The target is the toxin RelG, from unclassified Bacteroidales.

Target sequence, possibly one domain of the protein: MYNVIFSKKAEKMLNKLPNDYYRLIKRHISSLEQNPRPFGYCKLVGSDDKYRIRTGDYRVVYSIKDDVLTVKVIKIDHRSEVYRV

Starting nanobody, numbered sequentially rather than by an antibody scheme: QVQLQESGGGLVQAGGSLRLSCAASGSVTSSSNMGWYRQAPGKEREFVAGILYDGKTLYADSVKGRFTISRDNAKNTVYLQMNSLKPEDTAVYYCAVLEVYEYVRDGTYDVYAQYWGQGTQVTVSS

Computed backbone of the complex, before any changes:
Amino acid sequence: MYNVIFSKKAEKMLNKLPNDYYRLIKRHISSLEQNPRPFGYCKLVGSDDKYRIRTGDYRVVYSIKDDVLTVKVIKIDHRSEVYRV
Amino acid sequence: QVQLQESGGGLVQAGGSLRLSCAASGSVTSSSNMGWYRQAPGKEREFVAGILYDGKTLYADSVKGRFTISRDNAKNTVYLQMNSLKPEDTAVYYCAVLEVYEYVRDGTYDVYAQYWGQGTQVTVSS
């Protein structure tokens, strides 16, 4: 079991979500306790040990420290916060 | 219709070099983001290198400093120069058309392969 912790930024965003999205995103984040590399995860390029999962129109960016069984949720972004290149 | 044809794979000794080529045709243009993935036996396909429409290059940490991606727009061809090869570089290498999203404030990229080629085998002996 991984311990899931949240950055201040991630907590703020979580508290702003509409209720349905809050429940869905919270459930997906909680499932990282059992499997931090679920189906559909991706490692981000250009950064050390950052990963993301998608939930609807949102991306959850997190890091994994396997040696201390810790997942840190770094931020939760709406898809409009990223720019297609 | 997208067509990608990889070439240049082969057997090479550790410490050696290979140059992979990817000839692109169909709807692939100089405005396309292009890149390379690889898949070793028993492992998931992983990102290796990318070259964006504006010439910016991206590299997986495991190949940074050893591999160089480039493109020749006149020939619609992408190259991967692989130097200082290690046995762990052994894999099938796939050319890909990339969909790329940038997190501007972090300087990180979320990269997807839209299309893949058939792949070319690279084997690095120790």

Nothing here is measured in a lab: every structure is computed, and each change is judged by how a predictive model scores the interface.

What do E102A and Y103D do to the starting design? In the binder's CDR3 loop, Glu102 makes a backbone-to-backbone hydrogen bond with target Tyr83, while Tyr103 rests on target Leu44, Val61 and Val82.

Prediction: The candidate is superior by the score and becomes the current lead. Ala102 keeps the backbone bond. Asp103 still touches Val82 and forms salt bridges with target Arg59 and Lys75, despite the nearby negative charge of target Asp77. Binder Arg105 now pairs with Asp77, though it sits close to Arg59 and Lys75. An acid plausibly suits this basic patch, but the two changes are not tested separately.

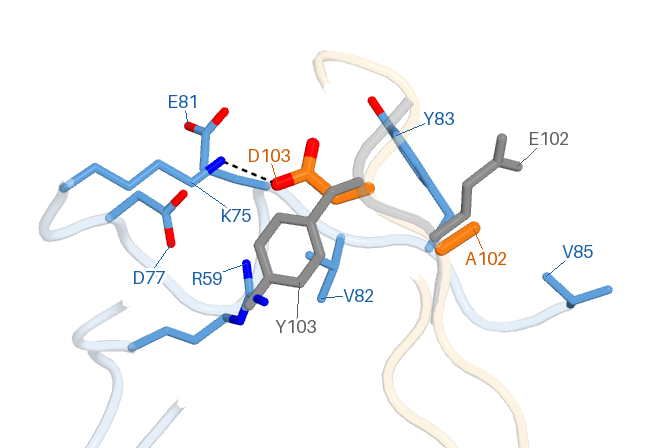
Y103D and E102A near target Arg59, Lys75, Val82 and Tyr83, with old side chains gray, new ones orange and target residues blue. Each close-up shows one of several predicted models, with close polar atoms joined by dashes; the text follows the consensus of the predictions, so the two can differ.

How does the current lead respond to Y101W and D103E? Binder Tyr101 lies against target Val82, Tyr83 and Arg84, and binder Asp103 bridges target Arg59 and Lys75 while touching Val82.

Prediction: By the score, this candidate is far inferior. Trp101 keeps the old contacts and adds target Arg79. Glu103 keeps both salt bridges but leaves Val82, and binder Tyr112 loses a hydrogen bond to target Arg52. Either larger side chain may push the loop out of place.

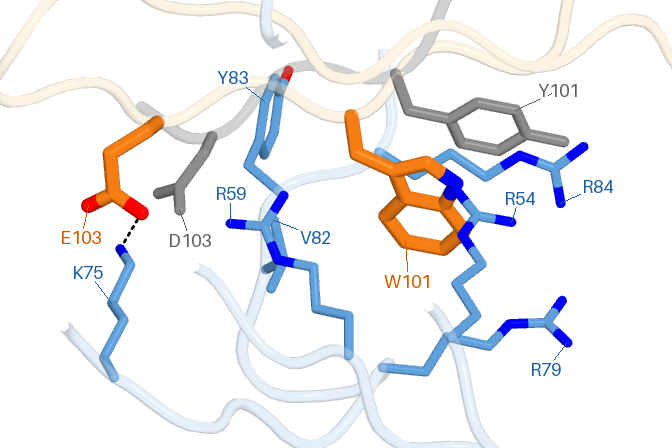
D103E and Y101W with target Arg59, Lys75, Arg79 and Val82 through Arg84.

What about Y53W, in CDR2? Binder Tyr53 rests against Val85, the target's last residue.

Prediction: The score is about level, so the current lead stays. Trp53 also rests on Val85, and the larger ring finds no further partner.

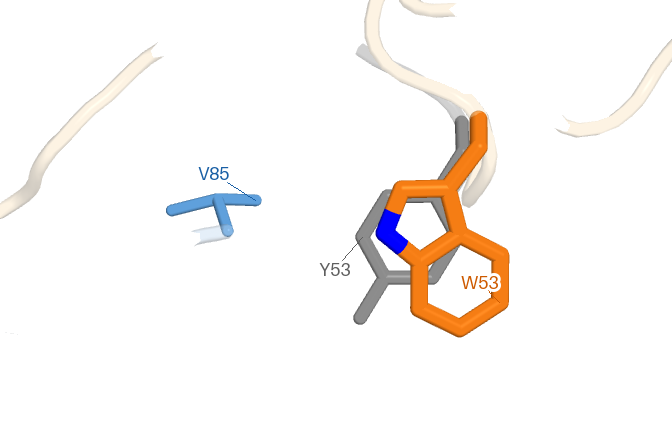
Y53W beside target Val85.

What happens with D103Y and R105E? Binder Asp103 pairs with target Arg59 and Lys75. Binder Arg105 lies near those same positive charges and forms salt bridges with target Asp77 and Glu81.

Prediction: The pair is inferior by the score. Tyr103 lies against target Leu44, Arg59 and Val82, without the salt bridges. Glu105 reaches target Lys9 but sits near the like-charged Glu81. Losing the acid at 103 is a plausible cost, though the changes cannot be separated here.

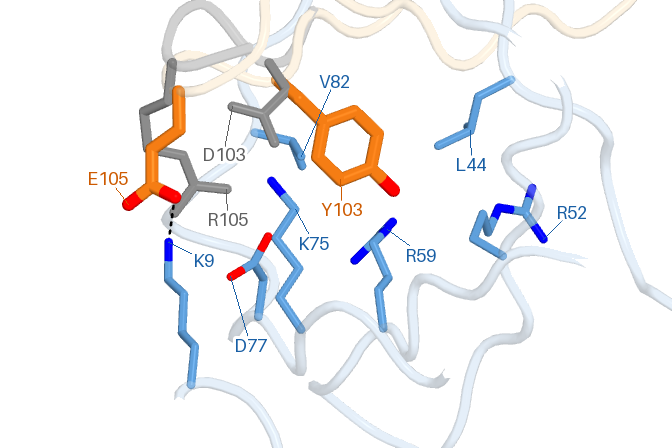
D103Y and R105E among target Lys9, Leu44, Arg59, Lys75 and Val82.

How does Y109T fare? Binder Tyr109, in CDR3, bonds through its backbone to the backbone of Val45, in a target strand.

Prediction: This single change is far inferior by the score. Thr109 keeps the backbone bond and binder Asp110 gains a salt bridge to target Arg59, but binder Val111 comes off Val45. The contacts hardly explain so large a drop; the ring may help support the loop's shape.

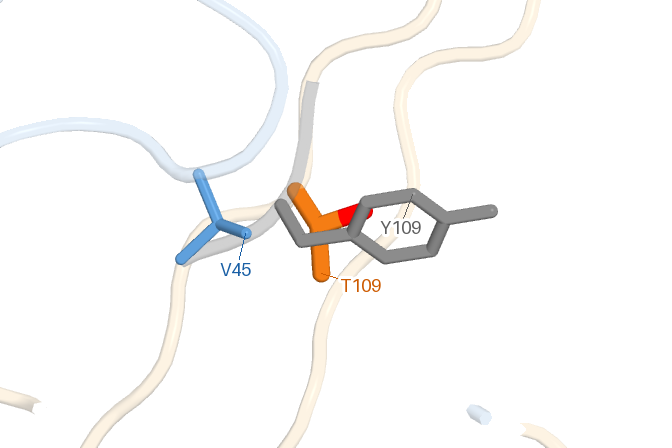
Y109T beside target Val45.

What follows from L52Y and Y112F? Binder Leu52, in CDR2, only grazes target Val85. Binder Tyr112, in CDR3, hydrogen-bonds to target Arg52 and Arg54 and leans on the latter.

Prediction: The score rates the candidate far inferior, and the model cannot place it reliably on the target. One change adds bulk and the other removes a hydroxyl, but without a dependable structure neither can be blamed.

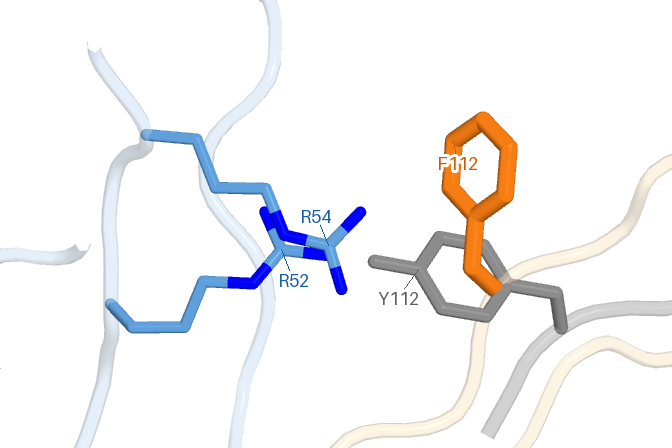
Y112F with target Arg52 and Arg54.

What is the effect of A102W? Binder Ala102 holds target Tyr83 through a hydrogen bond between their backbones.

Prediction: The candidate is roughly even by the score and is not kept. Trp102 preserves the bond, while binder Val111 loses contact with target Val45. A backbone bond needs no particular side chain, which may be why the bulk is tolerated.

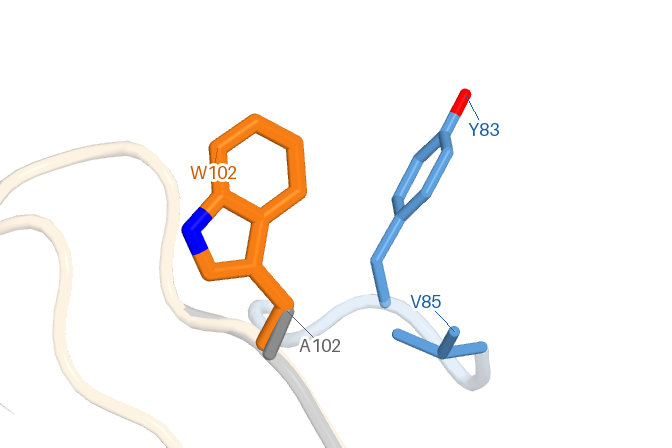
A102W near target Tyr83 and Val85.

And A102D together with G107L? Binder Ala102 has its backbone bond to target Tyr83, and binder Gly107, also in CDR3, just brushes target Val45 and Gly46.

Prediction: The result is far inferior by the score, with no trustworthy arrangement of the complex. Position 102 has already accommodated glutamate and tryptophan, so suspicion leans toward a bulky leucine at the loop's glycine, although aspartate is not cleared.

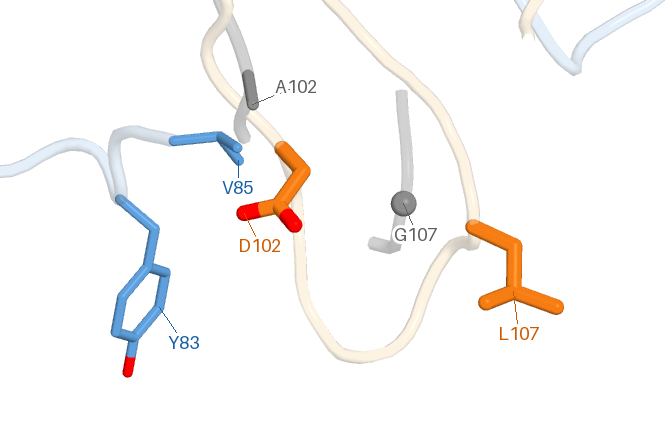
A102D and G107L, with target Tyr83 and Val85.

Where do D106G and Y109R take the design? In CDR3, binder Asp106 forms salt bridges with target Lys50 and Lys75, and binder Tyr109 bonds to the backbone of target Val45.

Prediction: The candidate is inferior by the score, and it docks differently. Gly106 has no lasting contact, and the backbone of Arg109 bonds to target Val85 instead. Removing an acid and adding a positive charge probably both suit this basic surface poorly.

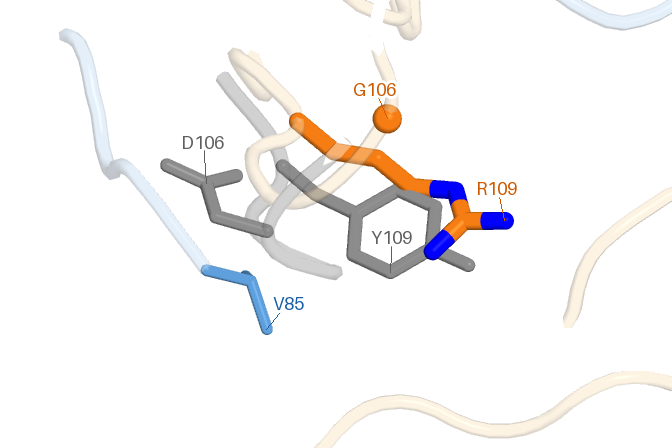
Y109R and D106G with target Val85, the old binder overlaid on the new pose.

What comes of Y101F and D110N? Binder Tyr101 covers target Val82, Tyr83 and Arg84. Binder Asp110, in CDR3, touches target Leu44 and forms a salt bridge with target Arg52.

Prediction: By the score the pair is far inferior, and the binder's placement becomes uncertain. Both changes nearly preserve shape, so the missing charge at 110 or the missing hydroxyl at 101 is the likely cause.

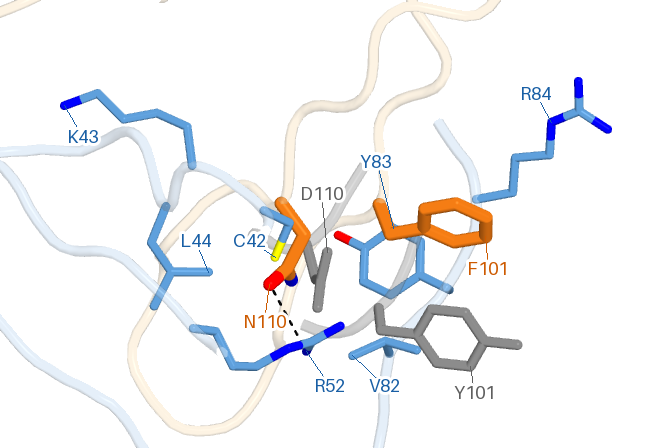
D110N and Y101F with target Leu44, Arg52 and Val82 through Arg84.

How does Y112S compare? Binder Tyr112 lies against target Arg54 and hydrogen-bonds to both it and target Arg52.

Prediction: This candidate is superior by the score and takes over as the current lead. Ser112 makes no persistent target contact, but binder Asp110 gains a salt bridge with Arg54. Removing the ring may let that arginine reach a charged partner. Tyrosine's hydrogen bonds appear dispensable, so their loss alone is unlikely to explain the earlier result with L52Y and Y112F.

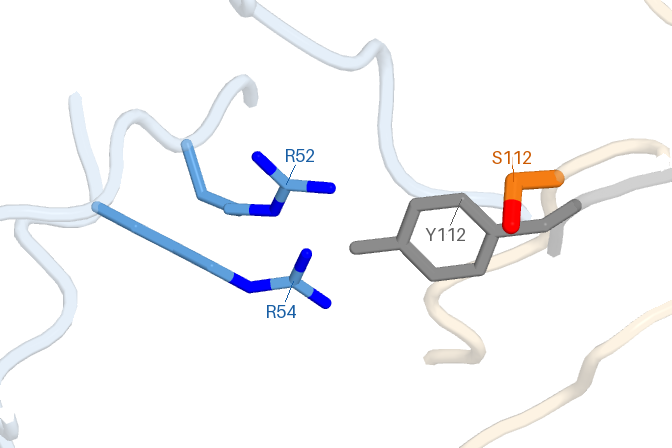
Y112S beside target Arg52 and Arg54.

What do V100A and D103G bring? Binder Val100, in CDR3, meets target Val85 with both its side chain and a backbone hydrogen bond. Binder Asp103 bridges target Arg59 and Lys75 and touches target Val82.

Prediction: The score finds this candidate far inferior. Ala100 keeps only the backbone bond, Gly103 merely skims the target, and binder Tyr101 slips off Val82. Lost nonpolar contact, lost salt bridges and a more flexible loop could all contribute.

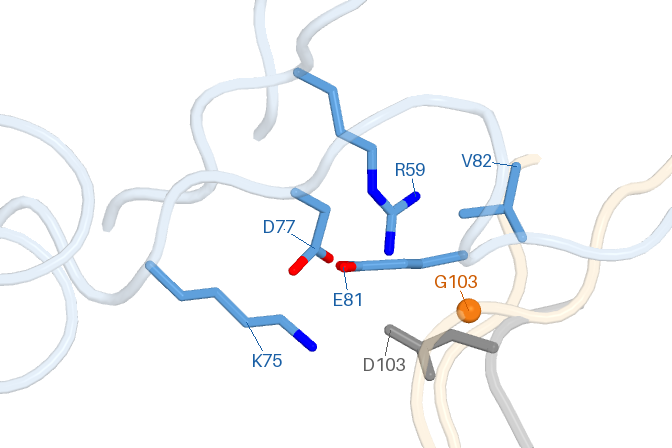
D103G near target Arg59, Lys75 and Val82.

What about E99Q with D110V? Binder Glu99, in CDR3, has only slight contact with target Arg84 in the current lead. Binder Asp110 pairs with target Arg52 and Arg54 and rests on Leu44 and Arg52.

Prediction: The candidate comes out far inferior by the score, and no reliable complex emerges. Two acids facing arginines disappear together. Asp110 has the more extensive contacts, making it the likelier loss.

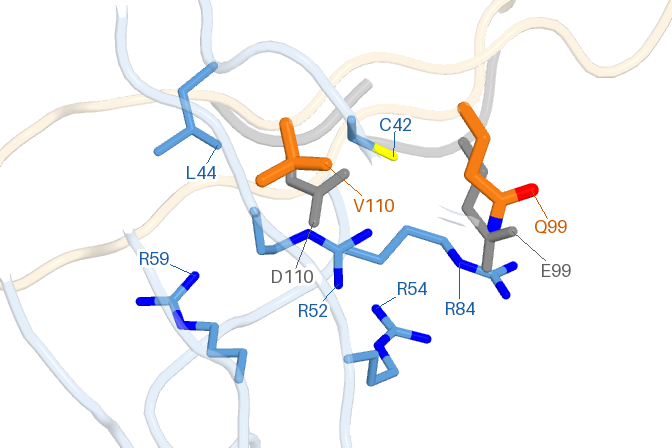
D110V and E99Q with target Leu44, Arg52, Arg54 and Arg84.

How do Y101F and D110Q perform? Binder Tyr101 sits on target Val82, Tyr83 and Arg84, while binder Asp110 holds target Arg52 and Arg54 by charge.

Prediction: Together they are far inferior by the score. Phe101 keeps all three contacts. Gln110 touches target Cys42 and Leu44 and hydrogen-bonds to Arg52, but both salt bridges are gone. This suggests that a neutral amide cannot stand in for the acid, though Y101F may contribute.

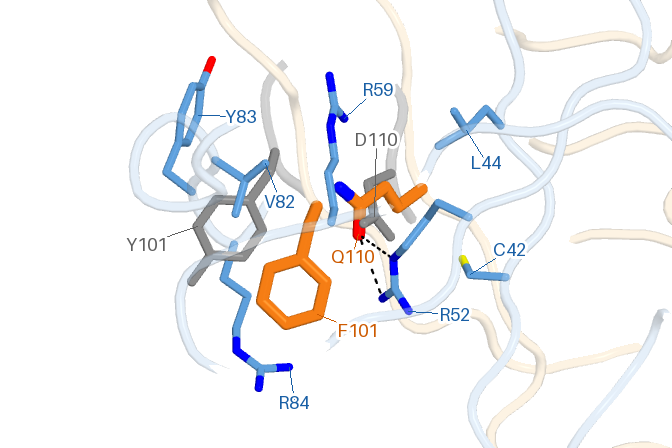
D110Q and Y101F with target Cys42, Leu44, Arg52 and Val82 through Arg84.

What results from L52I and D110N? Binder Leu52 is at the edge of contact with target Val85, and binder Asp110 forms its salt bridges with target Arg52 and Arg54.

Prediction: The score marks the candidate as far inferior, and the model settles on no convincing pose. Asp110 has now been neutralized alongside three different partner changes, always with a large drop. That points to its charge, although it is never changed alone.

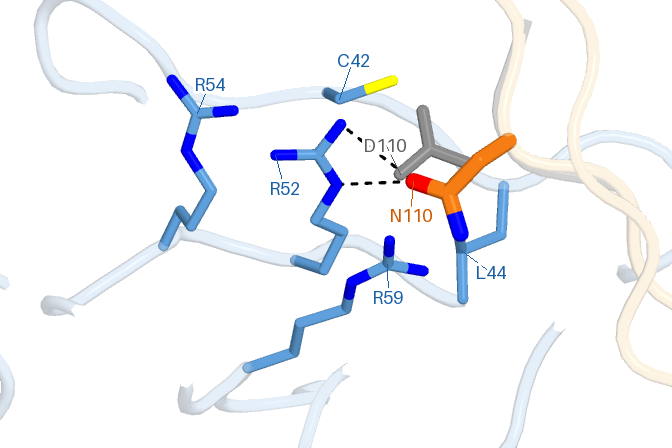
D110N near target Leu44, Arg52, Arg54 and Arg59.

What happens with Y53K and D103L? Binder Tyr53 contacts target Val85, and binder Asp103 sits against target Val82 while pairing with target Arg59 and Lys75.

Prediction: This combination is inferior by the score. Lys53 hardly reaches Val85. Leu103 keeps the Val82 contact but cannot form salt bridges, and binder Arg105 loses its own to target Asp77. New contacts, including one between binder Asp110 and Arg59, do not compensate. Nonpolar contact alone seems insufficient at 103, though the lysine may also cost something.

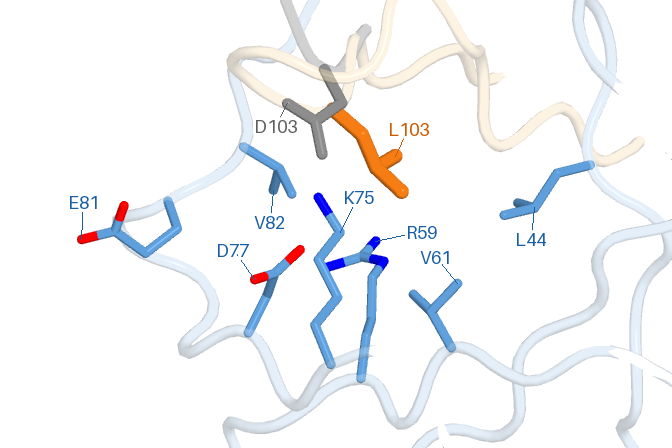
D103L among target Arg59, Lys75, Asp77 and Val82.

How does the design take D103A and G107T? Binder Asp103 is paired with target Arg59 and Lys75, while binder Gly107 lightly touches target Val45 and Gly46.

Prediction: By the score, the candidate is inferior. Ala103 makes only glancing contacts, and Thr107 touches the target as lightly as glycine does. Binder Asp106 picks up Arg59, and target Tyr83 trades binder Tyr101 for Ala102 and Val104. The missing aspartate again looks costly, but the threonine's share is unknown.

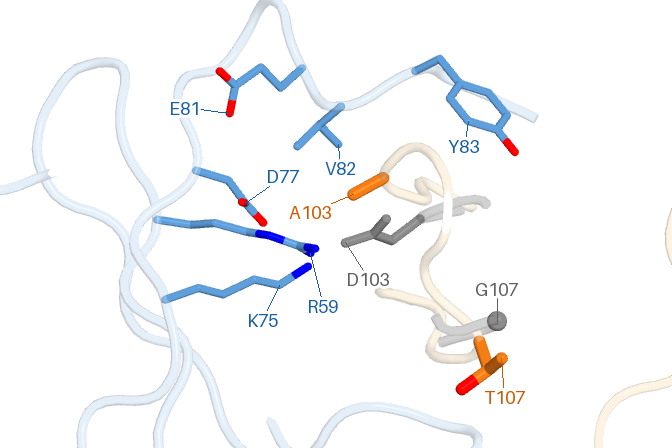
D103A and G107T, with target Arg59, Lys75, Val82 and Tyr83.

What do V104P and R105E do? In CDR3, binder Val104 scarcely meets target Tyr83. Binder Arg105 pairs with target Asp77 and Glu81 but lies near the positive charges of target Arg59 and Lys75.

Prediction: The candidate is superior by the score and becomes the current lead. Pro104 settles against Tyr83, and Glu105 forms salt bridges with target Lys9 and Lys75, though it is close to Asp77. Proline may stiffen the loop while glutamate turns repulsion by Lys75 into attraction. R105E also appears in an inferior candidate lacking Asp103, so any benefit may depend on its neighbors, and neither change earns sole credit.

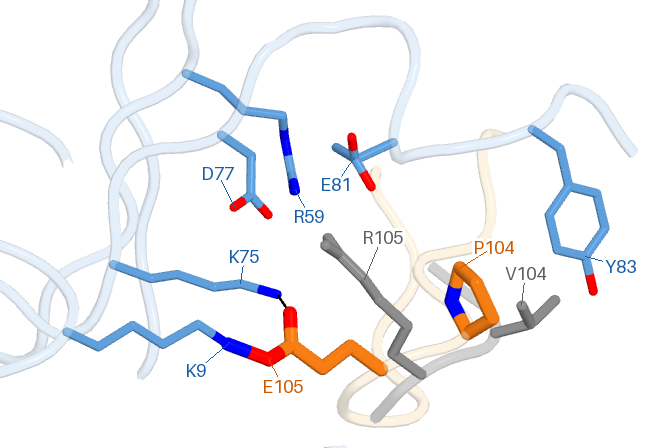
R105E and V104P with target Lys9, Lys75, Asp77 and Tyr83.

What does Y53I change? Binder Tyr53 rests its ring on target Val85.

Prediction: The score is essentially unchanged, and the current lead stays. Ile53 has no consistent contact with the target. Since tryptophan is also neutral here, this contact probably contributes little.

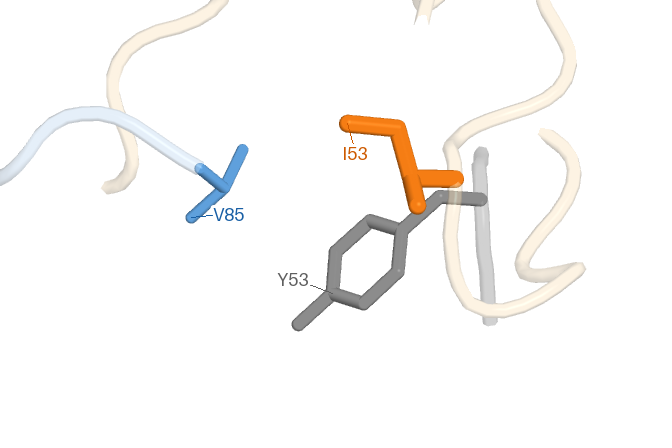
Y53I near target Val85.

The best design overall carries E102A, Y103D, V104P, R105E and Y112S, all in CDR3. It is far superior to the starting design by the score, and its interface is predicted with confidence.

Final sequence: QVQLQESGGGLVQAGGSLRLSCAASGSVTSSSNMGWYRQAPGKEREFVAGILYDGKTLYADSVKGRFTISRDNAKNTVYLQMNSLKPEDTAVYYCAVLEVYADPEDGTYDVSAQYWGQGTQVTVSS

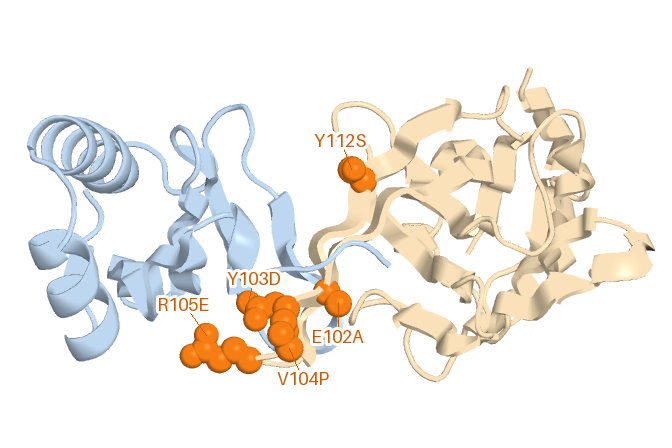
The whole final complex, with the target pale blue, the binder pale orange and side chains that differ from the start as orange spheres.

What does this target want from a binder? Above all, the predictions favor well-placed acids in CDR3. Binder Asp103 meets target Arg59 and Lys75, and binder Asp110 meets target Arg52 and Arg54. Every candidate replacing either is inferior, even with glutamate at 103, although each also carries a second change. Binder Glu99, Glu105 and Asp106 add salt bridges to target Arg84, Lys9, Lys50 and Lys75.

The predictions also favor a loop that fits closely at two sites. Along the target's tail, from Val82 to Val85, binder Val100 and Ala102 supply backbone bonds, while Val100, Tyr101 and Pro104 supply nonpolar and ring contacts. At target Val45, binder Tyr109 bonds through its backbone, and Val111 and framework Phe47 provide nonpolar contact.

At binder position 112, a small serine is preferred to tyrosine, while 53 accepts tryptophan or isoleucine and 102 accepts tryptophan without gain. The predictions argue against neutralizing the central aspartates or replacing Tyr109, and, less directly, against altering Tyr101 or enlarging Leu52 or Gly107.